Student: Which surface of the target, the probable GTP-binding protein EngB from Leptospirillum, does this 89-residue minibinder cover? Here are the sequences.

Target: MNPANNNPPIVFSATFVRSLSSMEDLPPLDTVGVIVFVGRSNVGKSSLINRLANRRHLAKVGRTPGKTTLANLYALDRGGYFLDLPGYGYMKRDKVTAGNARILASLLIEKIARIHRVLLLVDVRRGLLESDQEALFWLMGLGRPVTVVLSKSDLVTKNDLNKVRKLWENLVCGGEGIVSPHPIPLSTKTGEGLPELTGLLSADLYSPDRPDAIPSDPGMRALRK

Starting binder: MTEEEEEILEYLVRELKKYFPNDLPAAAFFTKRVLKADDEEEAKLILSDMRRFFKHMSKGDEEKIEAARKIIKELYEEHLKLLKKRRKR

The predicted pose of the binder on its target:
């Protein structure tokens, strides 16, 4: 048995910085880069952030979706950030609130200098929801790398997991170079997918040979060396 | 969707396919969502995302950028016609 190989040693130790209601709230960021979290309300974004940061209550886990339009920024001890965007979902929001949240999210994703990856969390039990498809195509239009995470994988059979995984793979075939072709099954309850995801994010943020995030200033790449 | 709406959908997706053959799922999704939008404000939000998507997928190719702009304008005009028909009832 070799559990150390299945549990990457990287700990993202994170501290809440602030909630963002507008672009003016965005503080100066370091050059290590940002991982962005996107998903429908109650998909498990806060639970995932807590699990990655090895903290129980860093990100608030809501049992009932709220009307918040705030993004939450977390600083990582080794440099870099997690940015948790407001959850989407048409049943819990009026159109004005949902529109404002989408506008802020688009501005943040477009203007932040170094985003290594956007994680689109989808609930595996829901298959291919219209709102999740909308989110995918919206993110593809923003031109940042996207990885689909199939959350709550412990709540379905392996056969159902494979079927949903294939649905998402077929949908993203037109997004080559922007969307990872391999959705990651994940359960914060069982730990499924956490070693793979943690390894991916650690390489994004800290690998000496890491692919560059998409910078707004080309001179920053030259300073790496 | 009505037969008319399906014909409009098929036509506009086919026009987008000429310039964006690898983006048919997005083309179909956006076009259908705009044609089915309940009001102009909803349609405008979807169109904004659609314009951004195809501008990005154009990768600076001026012919593709102009084609997307023209097709998306045509889609908006079809949406307005459909809204007028629904309001008369």
């Amino acid at each position: 048995m070799n559990p150390a190989n299945n549990n990457p040693p990287i700990v993202f130790s994170a501290t809440f910085v602030r909630s963002l209601s507008s672009m003016e709230d965005l503080p100066p960021l370091d050059t290590v880069g940002v991982i962005v979290f996107v998903g429908r309300s109650n998909v498990g974004k806060s639970s995932l952030i807590n699990r990655l940061a090895n903290r129980r209550h860093l990100a608030k886990v809501g049992r009932t979706p709220g009307k918040t339009t705030l993004a939450n920024l977390y600083a990582l001890d080794r440099g870099g950030y997690f940015l948790d965007l407001p959850g989407y979902g048409y049943m819990k929001r009026d159109k004005v609130t949902a529109g404002n949240a989408r506008i802020l999210a688009s501005l943040l994703i477009e203007k932040i200098a170094r985003i290594h990856r956007v994680l689109l969390l989808v609930d595996v039990r829901r298959g291919l929801l219209e709102s999740d498809q909308e989110a995918l195509f919206w993110l593809m239009g923003l031109g940042r790398p996207v990885t689909v995470v199939l959350s709550k994988s412990d709540l379905v059979t392996k056969n159902d997991l494979n079927k949903v995984r294939k649905l998402w793979e077929n949908l993203v075939c037109g997004g080559e170079g922007i969307v990872s072709p391999h959705p990651i099954p994940l359960s914060t309850k069982t730990g499924e997918g956490l070693p793979e995801l943690t390894g991916l994010l650690s390489a994004d943020l800290y690998s000496p040979d890491r692919p560059d995030a998409i910078p707004s200033d080309p001179g920053m790449r030259a300073l790496r060396k | 969707m009505t037969e008319e709406e399906e014909e409009i959908l098929e036509y506009l997706v086919r026009e987008l396919k000429k310039y964006f053959p690898n983006d048919l799922p997005a083309a179909a999704f956006f076009t259908k969502r705009v044609l089915k939008a309940d009001d102009e404000e909803e349609a405008k939000l979807i169109l904004s995302d659609m314009r951004r998507f195809f501008k990005h997928m154009s990768k600076g190719d001026e012919e593709k950028i102009e084609a997307a702009r023209k097709i998306i304008k045509e889609l908006y005009e079809e949406h307005l016609k459909l809204l007028k028909k629904r309001r008369k009832r």

Tutor: It covers a helical face where the target's Phe137, Trp138 and Met140 lie beside Glu130 and Glu134, with the loop around Gly174 nearby. All structures and binding outcomes here are computational estimates, and none has been measured.

Student: What does D39A+D49E do?

Tutor: The predicted effect is negative. The binder's loop residue Asp39 loses its salt bridge to the target's Lys95, while Glu49 keeps the contacts of Asp49. The lost bridge is a plausible cause, but the substitutions are not separated.

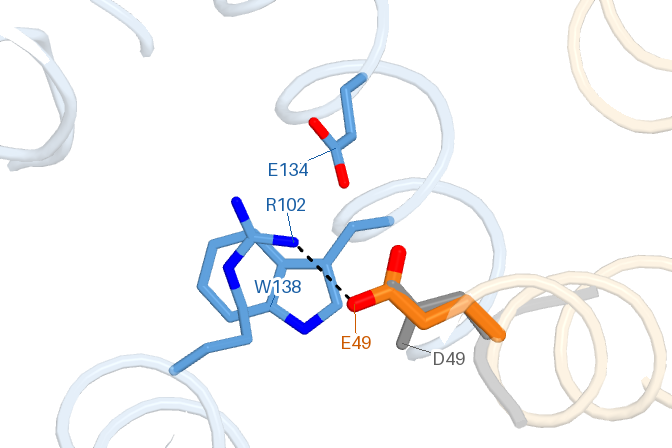
D49E with the target's Arg102, Glu134 and Trp138, showing the old side chain gray, the new one orange and target residues blue. In every panel, a dashed line is a polar contact in that particular model; the description keeps to bonds found in a majority of the models.

Student: And F29N+F30M+D39W+R52M?

Tutor: Strongly negative, with no reliable complex predicted. In the starting binder, Phe29 and Phe30 of helix 2 both rest on the target's Phe137, and Arg52 pairs with its Glu110. Losing both rings may remove important packing.

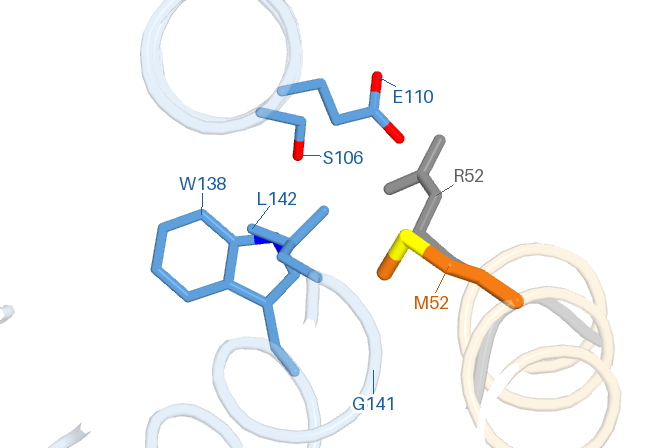
R52M overlaid on the parent pose, with the target's Ser106, Glu110, Trp138, Gly141 and Leu142.

Student: How about D23L+E42G+M57L?

Tutor: That has a negative predicted effect. The binder's Leu23 sits more closely against the target's Gly174, but Leu57 trades Met140 for Ile178, and Gly42 gives up a faint contact with Lys95. Packing on the target's Glu130 and Trp138 also goes, perhaps outweighing the gains.

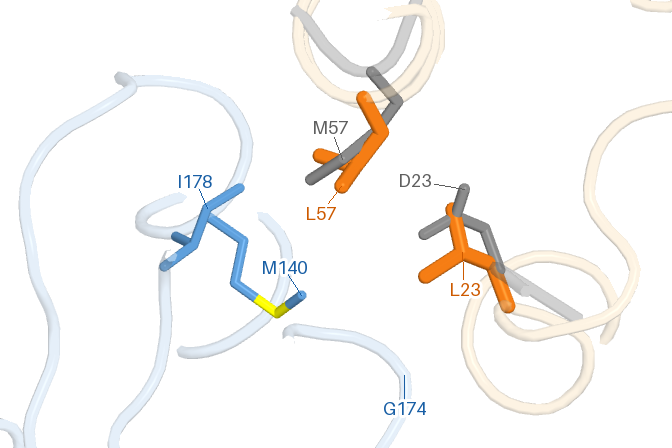
M57L and D23L with the target's Met140, Gly174 and Ile178.

Student: What follows from N22R+L45M+H56M+H79F?

Tutor: The predicted effect is positive, so this becomes the parent sequence, the one later substitutions build on. The binder's loop residue Arg22 forms a salt bridge with the target's Glu176, where Asn22 only grazed Gly174. In helix 3, Met56 keeps histidine's contacts with the target's Gly141 and Gly143 and also reaches Ile178, as suits a flexible, nonpolar chain. The binder's Pro25 gains contact with the target's Leu171. Binder positions 45 and 79 make no lasting contact, and no substitution can be credited alone.

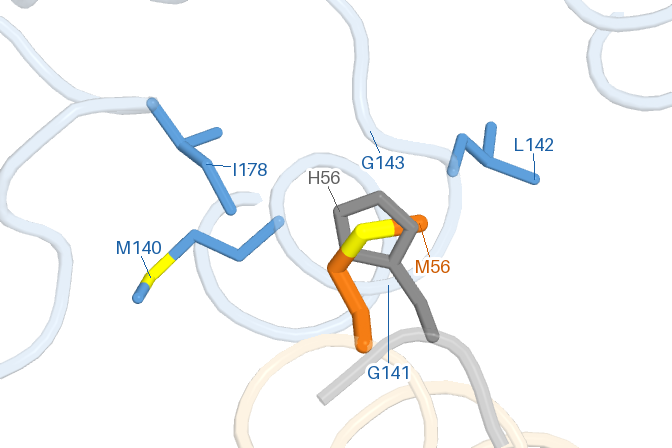
H56M with the target's Met140, Gly141, Leu142, Gly143 and Ile178.

Student: What about D49S+R52K on that parent sequence?

Tutor: Negative, by the prediction. The binder's Lys52 still pairs with the target's Glu110, but Ser49 cannot keep the salt bridge to Arg102. That bridge may be worth having, even though Asp49 sits near the target's like-charged Glu134.

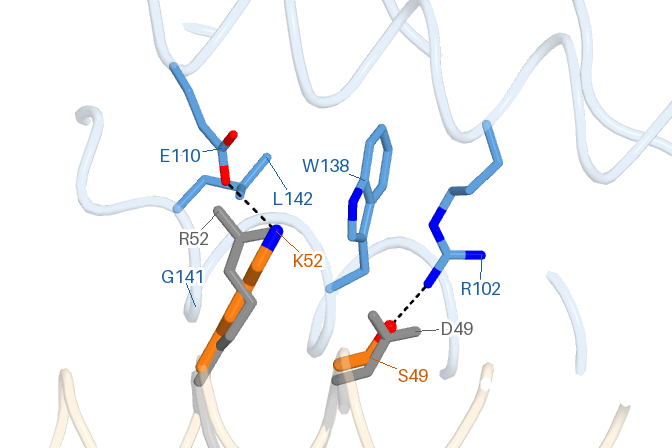
R52K and D49S with the target's Arg102, Glu110, Trp138, Gly141 and Leu142.

Student: And F30L+R33F?

Tutor: The predicted effect is strongly negative, and the binder's placement becomes uncertain. The pair removes the binder's Phe30 ring from the target's Phe137 and the positive charge facing Glu134. Either loss could matter.

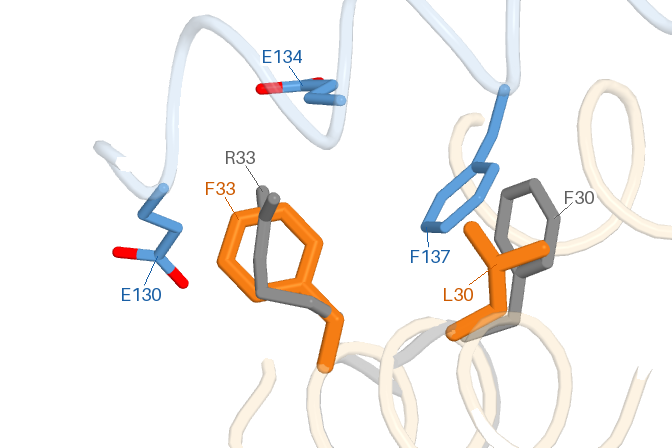
R33F and F30L overlaid on the parent pose, with the target's Glu130, Glu134 and Phe137.

Student: What does D23Q+P25I+A26Y+M56I bring?

Tutor: A large negative predicted effect. The binder's Tyr26 spreads beyond the target's Phe137 to Met140, Leu171 and Gly174, and both it and Gln23 hydrogen-bond to the target's backbone. Yet the binder's Phe53 leaves the target's Phe137, Met57 leaves Met140, Ile56 misses Gly143, and Ile25 only brushes Leu171. The bulky tyrosine may be displacing helix 3.

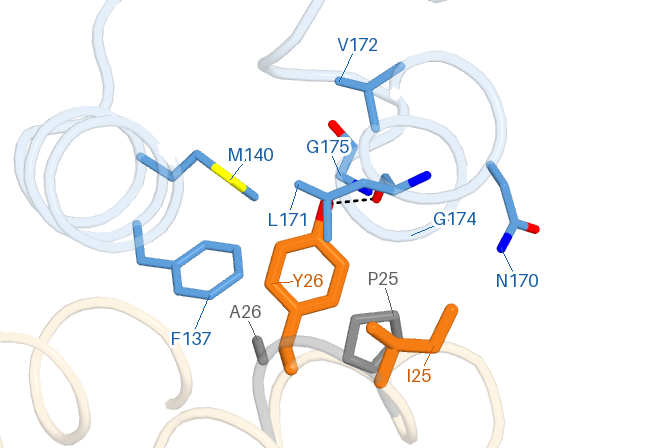
A26Y and P25I with the target's Phe137, Met140, Asn170, Leu171, Val172, Gly174 and Gly175.

Student: How does the round with F29H+R33N+E42D+R52L go?

Tutor: Its predicted effect is strongly negative, leaving no dependable arrangement to inspect. The binder's Phe29 normally lies across the target's Glu130, Gln133, Glu134 and Phe137, which a smaller, polar histidine may cover poorly. The charges pairing with the target's Glu134 and Glu110 go too.

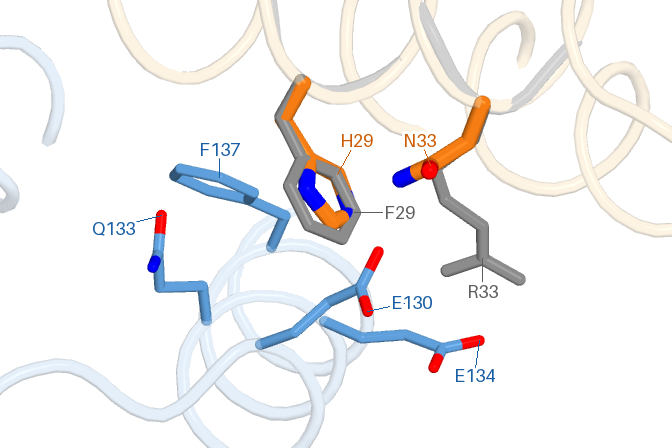
F29H and R33N overlaid on the parent pose, with the target's Glu130, Gln133, Glu134 and Phe137.

Student: And F29H+D49T+R52Y?

Tutor: Again strongly negative, with no trustworthy predicted complex. The binder keeps Arg33 this time, but loses Phe29 and its partners for the target's Arg102 and Glu110. Phe29 looks important, though it never changes alone.

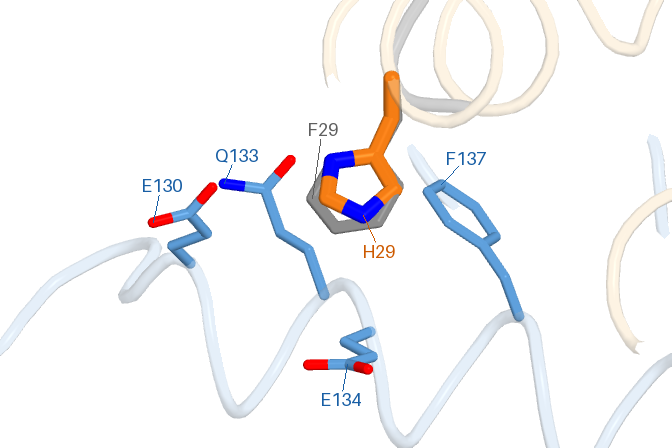
F29H overlaid on the parent pose, with the target's Glu130, Gln133, Glu134 and Phe137.

Student: What happens with F53N+K59M?

Tutor: The prediction shows a large negative effect and no settled binding position. The binder's Lys59 only skims the target's Glu176 in the parent sequence, whereas Phe53 covers Phe137 and Met140. Putting a small amide on that oily patch is the likelier problem.

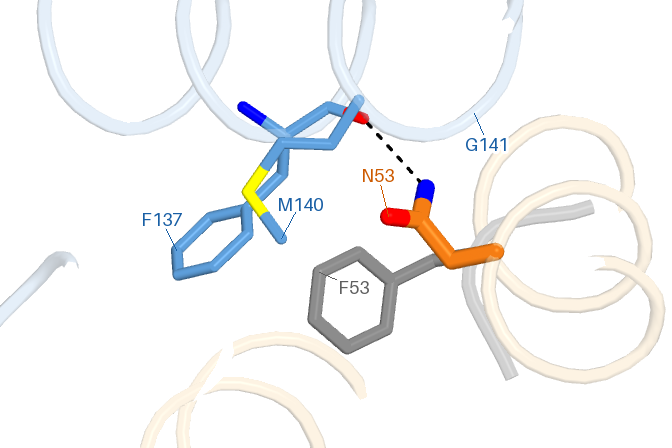
F53N with the target's Phe137, Met140 and Gly141.

Student: What about P25E+R52K+M56R+M57F?

Tutor: The predicted effect is negative. The binder's Arg56 hydrogen-bonds to the backbone of the target's Gly141 and Leu142, and Phe57 reaches both Met140 and Ile178. However, Glu25 loosens the contact with the target's Leu171, and Lys52 keeps Glu110 but leaves Leu142. The contacts don't clearly explain the result.

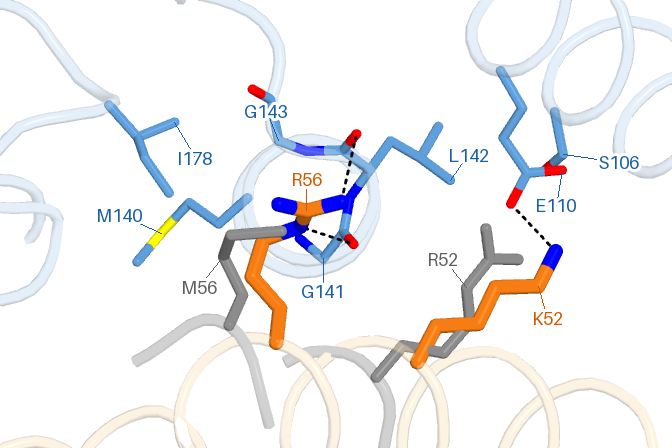
M56R and R52K with the target's Ser106, Glu110, Met140, Gly141, Leu142, Gly143 and Ile178.

Student: And R22L+R33D+D49S+K59R?

Tutor: Strongly negative is the prediction, and the complex is too uncertain to read. The binder gives up the residues that form salt bridges with the target's Glu176, Glu134 and Arg102. Its Asp33 would also face Glu134, probably adding repulsion.

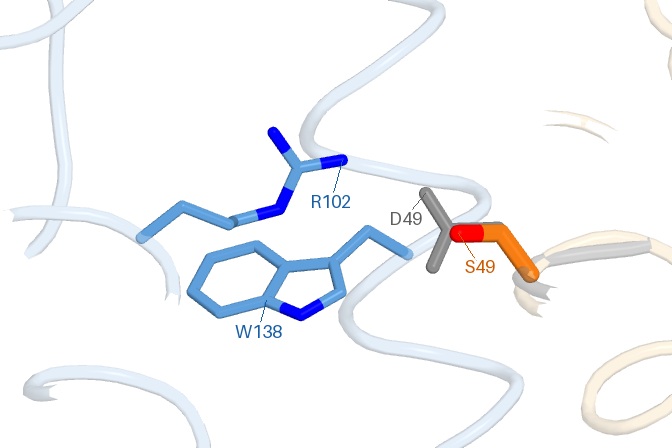
D49S overlaid on the parent pose, with the target's Arg102 and Trp138.

Student: What comes of E40V+R52N+F53Y?

Tutor: A positive predicted effect, making this the new parent sequence. The binder's Tyr53 keeps an aromatic ring on the target's Phe137 and Met140. Asn52 settles against the target's Gly141 and gives up the Glu110 salt bridge, so that bridge appears dispensable. The binder's Val40 has no stable contact, and the source of the gain is unclear.

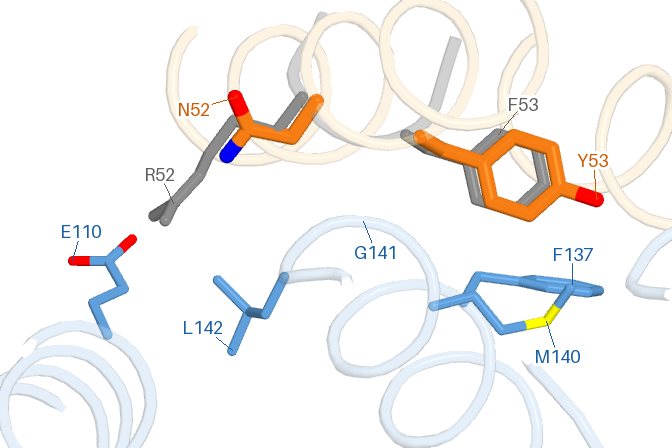
F53Y and R52N with the target's Glu110, Phe137, Met140, Gly141 and Leu142.

Student: How does R22I+F30I fare?

Tutor: The predicted effect is strongly negative, and no credible complex emerges. In this parent sequence, Arg22 hydrogen-bonds to the backbone of the target's Cys173 and Gly174 and pairs with Glu176. Isoleucine lacks its charge and reach. The binder's Phe30 ring also leaves the target's Phe137, as in the other rounds that replace it, all similarly unfavorable.

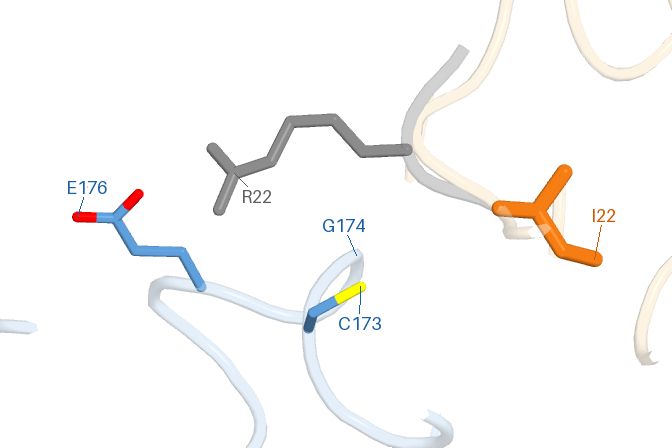
R22I overlaid on the parent pose, with the target's Cys173, Gly174 and Glu176.

Student: And R22K+D23N?

Tutor: Here the predicted effect is positive, and both substitutions are kept. The binder's Lys22 lies against the target's Cys173 and Gly174 without arginine's hydrogen bonds, while Lys59 takes over the salt bridge to Glu176. Asn23, like aspartate, touches that loop only lightly. Removing a negative charge near this acidic target loop may help, but the substitutions are not separated.

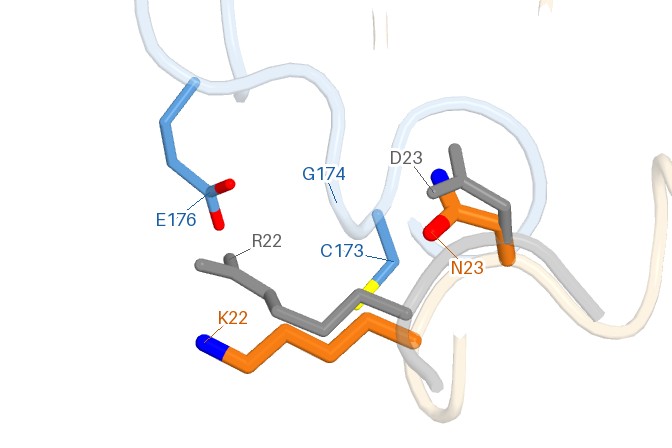
R22K and D23N with the target's Cys173, Gly174 and Glu176.

Student: Which design is best overall?

Tutor: That last one, which is predicted to bind far better than the start, with a confidently modelled interface. It carries N22K+D23N+E40V+L45M+R52N+F53Y+H56M+H79F.

Final binder: MTEEEEEILEYLVRELKKYFPKNLPAAAFFTKRVLKADDVEEAKMILSDMRNYFKMMSKGDEEKIEAARKIIKELYEEFLKLLKKRRKR

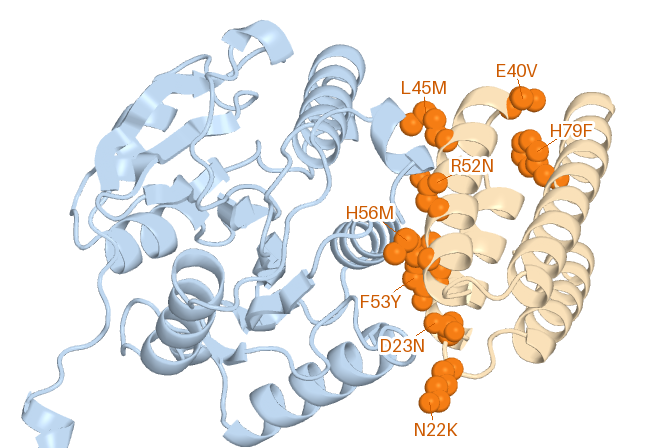
The final complex, with the target pale blue, the binder pale orange and side chains that differ from the start as orange spheres.

Student: So what does this target want from a binder?

Tutor: The predictions favor aromatic rings around the target's Phe137, supplied by the binder's Phe29, Phe30 and Tyr53, with a small Ala26 alongside and Pro25 against the target's Leu171. Flexible methionines at binder positions 56 and 57 suit the surface spanning the target's Met140, Gly141, Gly143 and Ile178.

Around that core, they favor the binder's Arg33 facing the target's Glu134, Asp49 facing Arg102, and Lys59 facing Glu176. Binder position 22 suits a long, basic side chain, while 52 accepts a small, neutral one.

They disfavor removing the core rings, crowding position 26, or stripping the charges from 33 and 49. Since every round combines substitutions, these preferences remain inferences.